# Design review: an antibody Fv against a bacterial DUF5615 domain-containing protein

Target sequence: MRCLANENFPLSSVHLLRQAGYDVTSIIQEMPGATDHEVLARASREKRIVLTFDRDYGALVYRMRSPVPSGIVLFRFDPQTPEEPAQWLLRVLQQPGLFLEGKFTVIERERVRQRPL

Starting Fv: VH: QVQLVQSGAEVKKPGSSVKVSCKASGGSMSDYQISWVRQAPGQGLEYLGEVVPIFDIANYNKKFKGRVTITADKSTSTAYMELSSLRSEDTAVYYCARKDWTDVITGENNFYWGQGTMVTVSS VL: DVVMTQSPLSLPVTLGQPASISCRSSQSVLNQNGMTFLNWFQQRPGQSPRRLIYKGSVRASGVPDRFSGSGSGTDFTLKISRVEAEDVGVYYCMQELHHPHTFGQGTKLEIK

Folding the sequences together gives this model.
């Protein structure tokens, strides 16, 4: 699984995911100030799953515009710590038969919901 | 249990507009989307468009672009479809349909239809 | 628009016998991740439609196991293993990969 962390995804969570062995590109580190379209284009080209708190990625993809990333994960909670988004994602990834590719995934504290991209 | 309750039947004159409501019980609008489908008397089903509340967007069948507006009010869990510049061929039963996002834990993937709203356009 | 073509349009069947309805799309309804965007709906006389099958082959909750869906890409089939009186109505396929979403013409199932 390869990810692209948007600017609103905390660096501490990026580091935690990398420590867990995931290939994560961080927009804060590599493309600061990039537009949502630029982020989406890179994620599509590199076949990465976008990690974000920003609903705008869903809107861009659902208007049937290329490019389409490998997947999108939208976090919908207020983190108590900068590490919490990664901690939740790592818990979700332990679910048997769950995968993020080809899907829009919404992570909330009480549930996880998915829809095909 | 999920129910979609639509507003009552309407009789309209050509050139006017109609706005049909669809109140959904159960769940948050961010967890589903609402589409609108019509069925003219003795005819098949025709898709009008949808609203996707989590993204605050609507998508329209280009056949109706410029005449249809689909909206959602998350606070009341109600979707609306407004069709303007009505013609006699717009006479149909108008349905709302709710498509739930898949719950990862339970695997639930539910789809519900409203009871339909008859709109008659006659002079 | 993607055209969905159903066959037959009228389907008289003897109670207890199998029924088969075909649906063909003018474009593939399989996406690049291998997911199928094909639904089957049943509309009983005087009622709203209900979903029977999604993803081409997955039965919706509460749908009897005598209903099954198969196919891939552009060609899909709905089968009823043993037709019951309550199965009378119109059956529609619908694709939801391409916008706008489109329905087949409908197949009217009747008891002989």
């Amino acid at each position: 699984m390869r990810c692209l962390a948007n600017e609103n995804f905390p660096l501490s969570s990026v580091h935690l995911l990398r420590q867990a062995g995931y290939d994560v590109t961080s927009i804060i580190q590599e493309m600061p100030g990039a537009t949502d379209h630029e982020v989406l284009a890179r994620a599509s080209r590199e076949k990465r799953i976008v990690l974000t708190f920003d609903r705008d990625y869903g809107a861009l993809v659902y208007r049937m515009r290329s490019p389409v990333p490998s997947g999108i994960v939208l976090f919908r909670f207020d983190p108590q710590t900068p590490e919490e988004p990664a901690q939740w994602l790592l818990r979700v990834l332990q679910q048997p038969g769950l995968f993020l590719e080809g899907k829009f995934t919404v992570i909330e504290r009480e549930r996880v919901r998915q829809r095909p991209l | 249990q999920v129910q979609l309750v639509q507003s009552g039947a309407e009789v309209k004159k050509p050139g006017s507009s109609v706005k049909v409501s669809c109140k959904a019980s159960g769940g948050s609008m961010s967890d589903y989307q609402i589409s609108w489908v019509r069925q003219a008397p003795g005819q098949g089903l025709e898709y009008l468009g949808e609203v996707v509340p989590i993204f605050d967007i609507a998508n329209y069948n280009k056949k109706f672009k410029g005449r249809v507006t689909i909206t959602a009010d998350k606070s009341t869990s109600t979707a609306y479809m407004e069709l303007s510049s009505l013609r006699s061929e717009d006479t149909a039963v108008y349905y709302c349909a709710r498509k739930d996002w898949t719950d990862v834990i339970t695997g639930e993937n539910n789809f519900y239809w409203g009871q339909g709203t008859m709109v008659t356009v006659s002079s | 628009d993607v055209v969905m073509t159903q066959s037959p349009l009228s389907l008289p069947v003897t109670l207890g016998q199998p029924a088969s309805i075909s649906c063909r799309s003018s474009q593939s309804v399989l996406n690049q991740n291998g997911m199928t965007f094909l639904n089957w709906f049943q509309q009983r006389p005087g009622q709203s439609p209900r979903r029977l099958i999604y993803k081409g082959s997955v039965r919706a909750s509460g749908v009897p196991d005598r209903f099954s869906g198969s196919g891939s890409g552009t060609d899909f089939t709905l089968k009823i293993s043993r037709v019951e009186a309550e199965d009378v109505g119109v059956y529609y396929c619908m694709q939801e990969l391409h916008h706008p979403h489109t329905f087949g013409q409908g197949t009217k199932l009747e008891i002989k």

The site on this DUF5615 protein combines a helix bearing Gly58, Ala59, Tyr62 and Arg63 with strands bearing Phe104 and the arginine-rich stretch from Arg111 to Pro116. Loops contribute Arg55, Arg76 and Gly102. In the starting design, CDR-H2 lies against the helix, CDR-H3 pairs with a strand, CDR-H1 faces several arginines, and CDR-L1 reaches Gly102 and Pro116.

All structures and binding outcomes here are computed predictions, not measurements. Binder residues are marked VH or VL, and unmarked residues belong to the target. Numbering is sequential along each chain.

## 1. VH Asn59→Ile

The VH Asn59→Ile edit is predicted to be roughly neutral for binding. In CDR-H2, the asparagine only grazes Tyr62, whereas isoleucine rests against it. The added hydrophobic contact brings no clear benefit, so the starting design remains the incumbent.

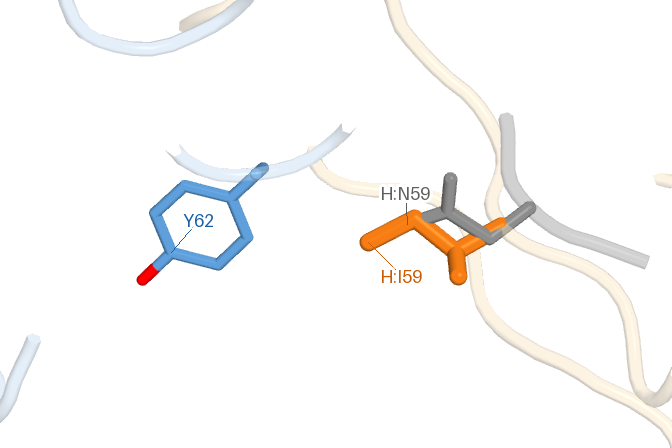
VH Asn59→Ile beside Tyr62, with the old side chain gray, the new one orange and target residues blue. Each close-up shows one of several predicted models, with close polar atoms joined by dashes; the text counts only contacts that most of the models share.

## 2. VL Asn33→Tyr

The design with VL Asn33→Tyr is expected to outbind the incumbent, and replaces it. This CDR-L1 position goes from touching Gly102 alone to covering Glu101 too, probably because a broad ring can lie along more of the loop. Elsewhere, VH Asn59 settles against Tyr62, while VH Ile54 leaves Val106 and VL Met35 leaves Pro116.

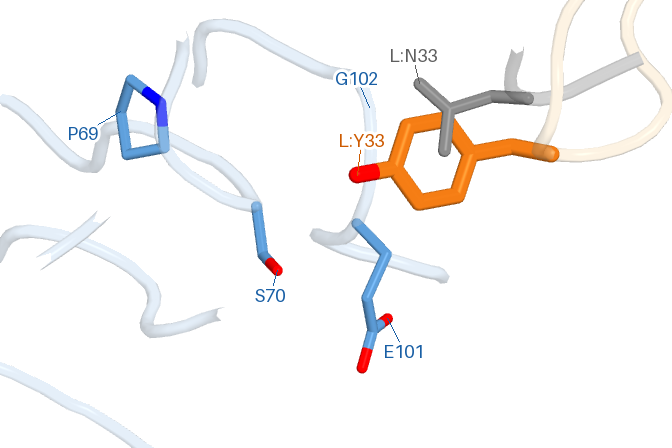
VL Asn33→Tyr with Pro69, Ser70, Glu101 and Gly102.

## 3. VH Thr102→Ile/VL Tyr33→Asp

For VH Thr102→Ile/VL Tyr33→Asp, the predicted verdict is an impaired binder. In CDR-H3, isoleucine keeps the backbone hydrogen bond to Gln114 and adds packing there. VL Asp33 trades the ring's contacts with Glu101 and Gly102 for a salt bridge to Lys103, and VH Glu50 and VH Val52 lose Tyr62. Removing the ring is a plausible cause, but the edits are not separated. Neither is kept.

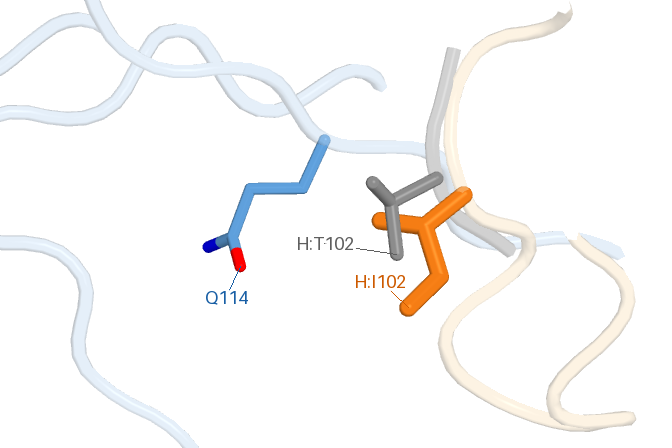
VH Thr102→Ile beside Gln114.

## 4. VH Phe55→Asp

Relative to the incumbent, VH Phe55→Asp weakens the modelled association. The CDR-H2 phenylalanine spans Gly58, Ala59 and Phe104. Aspartate keeps those helix contacts and forms a salt bridge with Arg115, but loses Phe104. Hydrogen bonds from VH Gln33 to Arg115 and VH Glu50 to Tyr62 also disappear. A charge pair seems a poor substitute for a ring in this largely nonpolar spot, and phenylalanine stays.

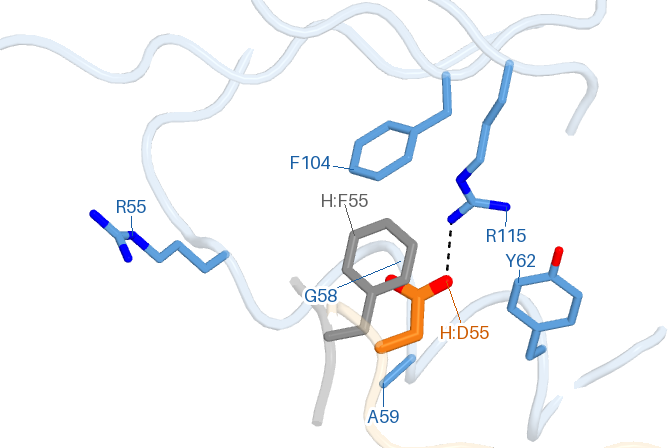
VH Phe55→Asp among Gly58, Ala59, Tyr62, Phe104 and Arg115.

## 5. VL Tyr33→Thr

The predicted affinity of the VL Tyr33→Thr design comes out far behind the incumbent's. Threonine still touches Gly102 but no longer reaches Glu101, and VH Ile57 loses Arg63. Like asparagine and aspartate, it may be too short to cover the loop, although these modest contact changes hardly explain so large a drop. Tyrosine stays.

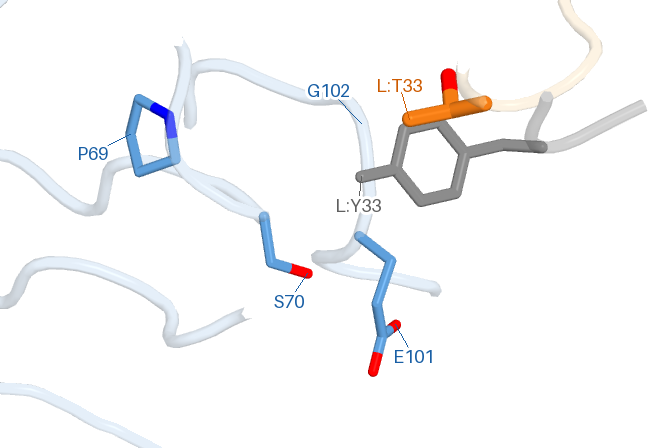
VL Tyr33→Thr with Pro69, Ser70, Glu101 and Gly102.

## 6. VH Asp56→Asn

With VH Asp56→Asn, the binder's computed grip stays about as it was. The neutral amide gives up a CDR-H2 salt bridge to Arg55 and finds no lasting partner. That pairing apparently adds little, perhaps because water competes for both charges. The incumbent stands.

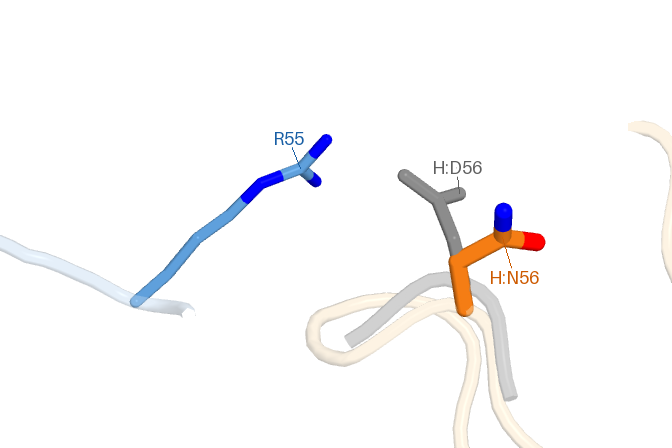
VH Asp56→Asn beside Arg55.

## 7. VL Met35→Asp

The VL Met35→Asp edit makes little difference to predicted binding. In CDR-L1, methionine lies against Gly102 and Lys103, while aspartate instead pairs with the lysine's charge. The two kinds of contact may be of similar value here. Methionine is retained.

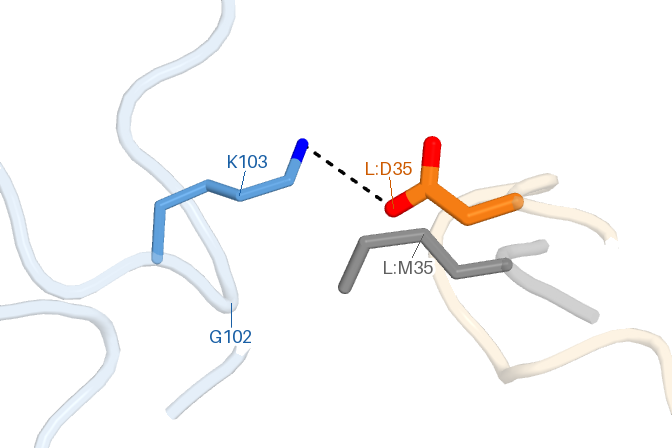
VL Met35→Asp with Gly102 and Lys103.

## 8. VL His99→Tyr

The design with VL His99→Tyr is predicted to roughly match the incumbent. The CDR-L3 histidine has no persistent contact with the target, and tyrosine merely brushes Arg65. The position seems too peripheral for a larger ring to matter, and the edit is dropped.

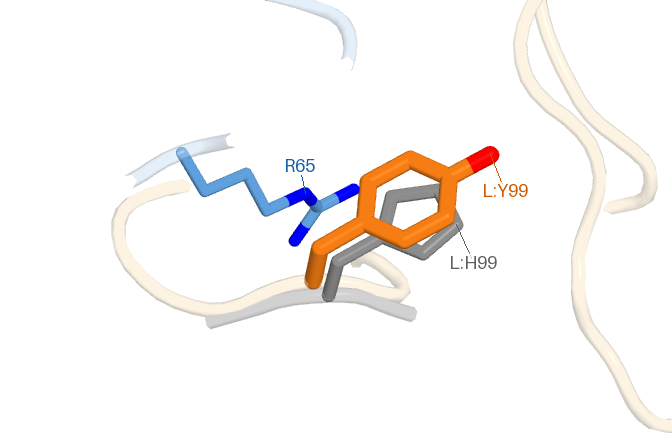
VL His99→Tyr near Arg65.

## 9. VH Gln33→Asp

For VH Gln33→Asp, the computed verdict is an improved binder. A CDR-H1 hydrogen bond to Arg115 becomes a salt bridge. VH Trp101 also lies against this arginine in the starting complex, so the charge pair may benefit from partial shelter from water. This design becomes the incumbent.

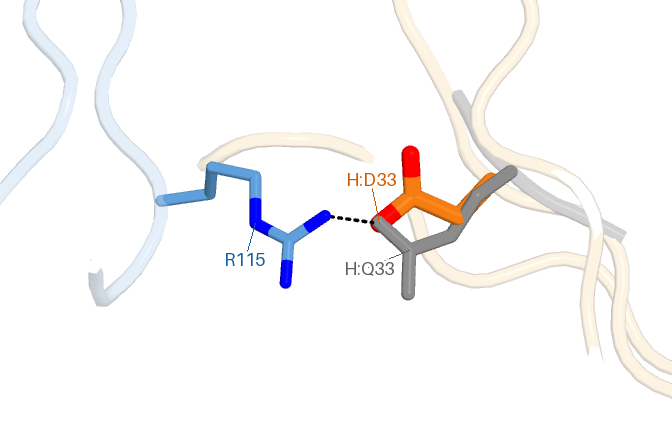
VH Gln33→Asp beside Arg115.

## 10. VH Ser30→Asp/VH Phe55→Trp

Relative to the incumbent, VH Ser30→Asp/VH Phe55→Trp leaves the predicted association essentially unchanged. In CDR-H1, aspartate keeps the backbone hydrogen bond to Arg113 and adds a salt bridge to Arg76. Tryptophan preserves the phenylalanine's contacts, reaches Tyr62 and Arg115, and hydrogen-bonds to the Arg55 backbone. The contacts do not explain why these additions bring no gain. Neither edit is carried forward.

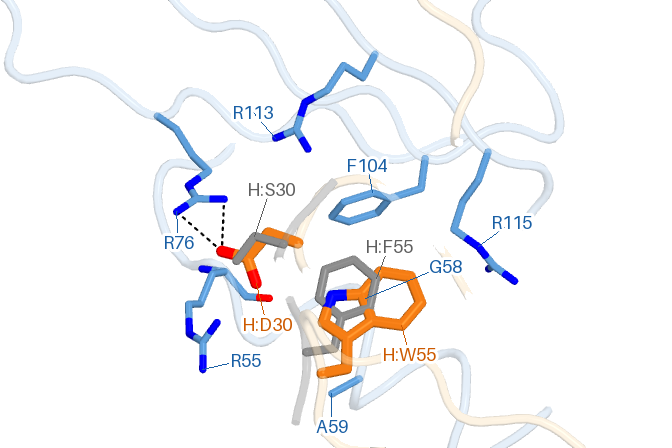
VH Ser30→Asp/VH Phe55→Trp among Arg55, Arg76, Phe104, Arg113 and Arg115.

## 11. VH Ser30→Asp/VH Ile54→Phe

The modelled affinity of VH Ser30→Asp/VH Ile54→Phe comes out ahead, making this the new incumbent. In CDR-H2, isoleucine touches only Arg76, whereas phenylalanine also meets Arg55, Leu74 and Phe104. VH Asp30 keeps the backbone bond to Arg113 and now forms a salt bridge with Arg55. Nearby, VH Val52 gains Arg115 and VH Trp101 loses Val106. Fuller packing, the charge pair or both could be responsible.

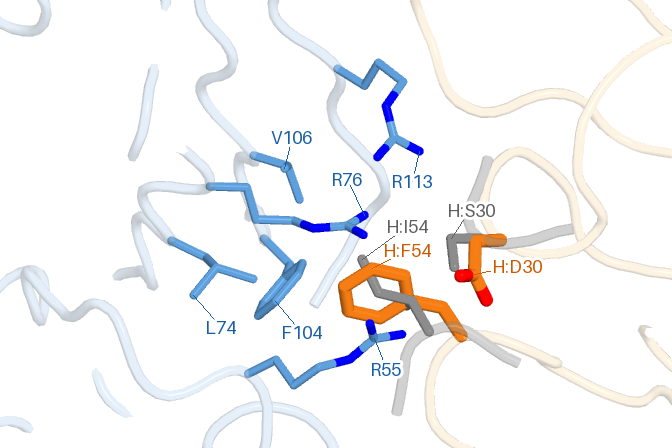
VH Ser30→Asp/VH Ile54→Phe among Arg55, Leu74, Arg76, Phe104 and Arg113.

## 12. VH Ile105→Val

After VH Ile105→Val, the expected grip on the target is much the same. The shorter CDR-H3 side chain almost loses touch with Gln95, while VH Glu50, VH Val52 and VH Asn59 regain Tyr62. Either the Gln95 contact is minor or these shifts offset its loss. Isoleucine stays.

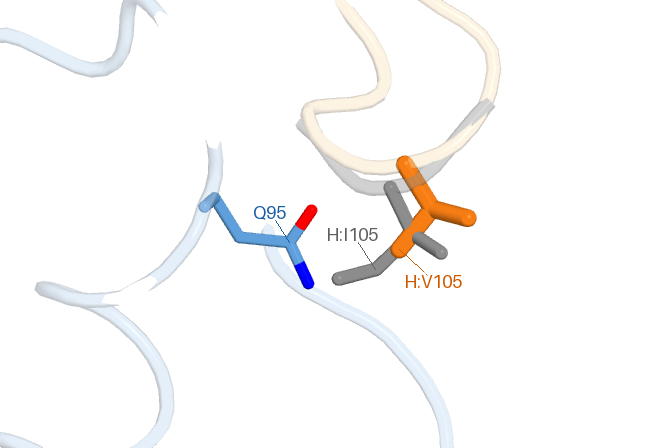
VH Ile105→Val beside Gln95.

## 13. VH Asp30→Asn

The VH Asp30→Asn edit is about neutral for predicted binding. Asparagine retains the backbone hydrogen bond to Arg113 but cannot form the Arg55 salt bridge, suggesting that the charge is dispensable. VL Tyr33 also picks up Phe99. The incumbent is unchanged.

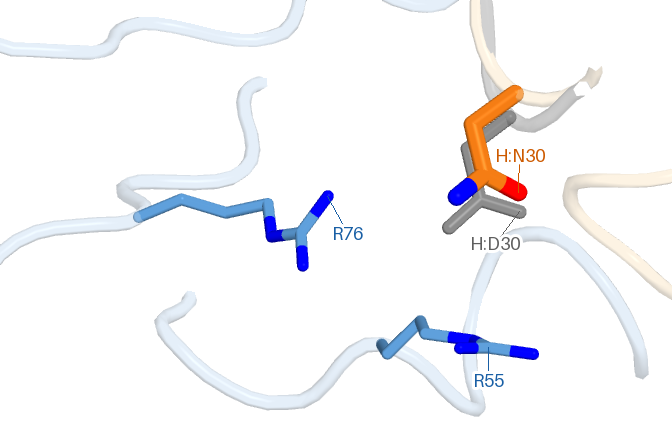
VH Asp30→Asn with Arg55 and Arg76.

## 14. VH Asp30→Gln

The design with VH Asp30→Gln is computed to bind about as well as the incumbent. Glutamine exchanges both the Arg55 and Arg113 interactions for a hydrogen bond to Arg76. This tolerance points to VH Phe54 as the likelier source of the gain in design 11, though that edit is never tested alone. Aspartate stays.

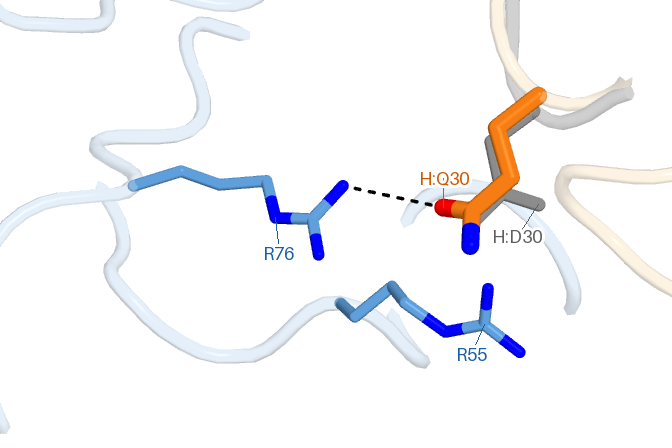
VH Asp30→Gln with Arg55 and Arg76.

## 15. VH Asp33→Leu

For VH Asp33→Leu, the prediction is an impaired binder. Leucine loses the Arg115 salt bridge and scarcely reaches that residue. VH Val52 also leaves Arg115, and VH Asp30 loses Arg55 and Arg113, although CDR-H3 gains some packing. With aspartate ahead of both glutamine and leucine, negative charge appears to be what suits this position. The edit is dropped.

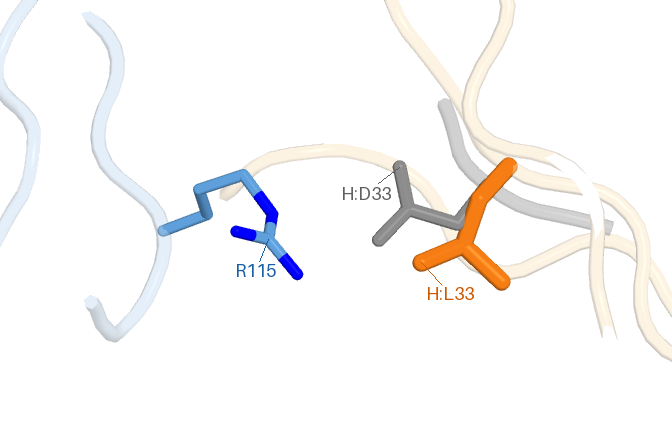
VH Asp33→Leu beside Arg115.

## 16. VH Ile57→Ala

With VH Ile57→Ala, the predicted grip tightens, and the edit is kept. Alanine maintains this CDR-H2 position's contacts with Tyr62 and Arg63. Meanwhile VH Glu50 gains a hydrogen bond to Tyr62, and VH Val52 and VH Asn59 close against the same ring. Less bulk may let the loop seat better on the helix, but these contacts also appear in design 12 without benefit, so they are not a full explanation.

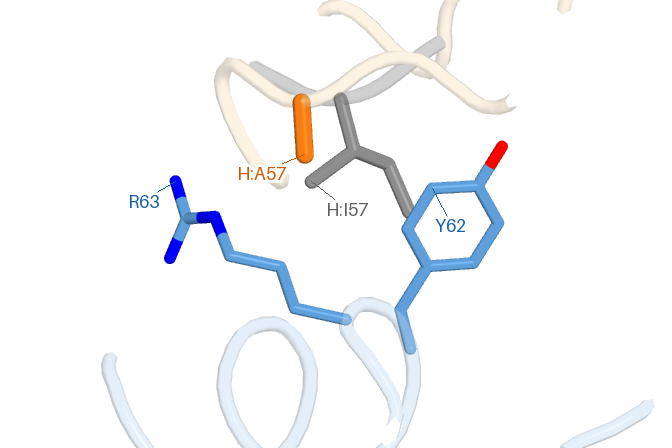
VH Ile57→Ala with Tyr62 and Arg63.

## The best design and what the target wants

Design 16 is the best overall, with predicted binding far better than the start and a confidently modelled interface. It carries VH Ser30→Asp/VH Gln33→Asp/VH Ile54→Phe/VH Ile57→Ala/VL Asn33→Tyr.

Final Fv: VH: QVQLVQSGAEVKKPGSSVKVSCKASGGSMDDYDISWVRQAPGQGLEYLGEVVPFFDAANYNKKFKGRVTITADKSTSTAYMELSSLRSEDTAVYYCARKDWTDVITGENNFYWGQGTMVTVSS VL: DVVMTQSPLSLPVTLGQPASISCRSSQSVLNQYGMTFLNWFQQRPGQSPRRLIYKGSVRASGVPDRFSGSGSGTDFTLKISRVEAEDVGVYYCMQELHHPHTFGQGTKLEIK

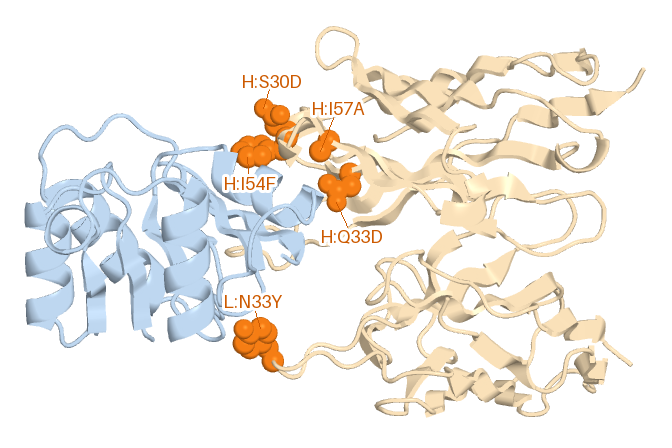
The whole final complex, with the target pale blue, the binder pale orange and side chains that differ from the start as orange spheres.

The predictions favor aromatic rings at VH 54 and VH 55 around Phe104, aspartate at VH 33 facing Arg115, a small side chain at VH 57 against the helix, and tyrosine at VL 33 over Glu101 and Gly102. The best design also retains VH Asp31 paired with Arg111 and Arg113, VH Trp101 lying across the strands, and CDR-H3 backbone bonds to Val112 and Gln114, though no edit tests their removal.

The predictions disfavor replacing the rings at VH 55 or VL 33 with short polar residues, or the VH 33 aspartate with leucine. They are largely indifferent to negative charge at VH 30, VH 56 and VL 35. Even on this arginine-rich surface, they reward an acid selectively: best placed at VH 33, with the surrounding aromatic packing intact.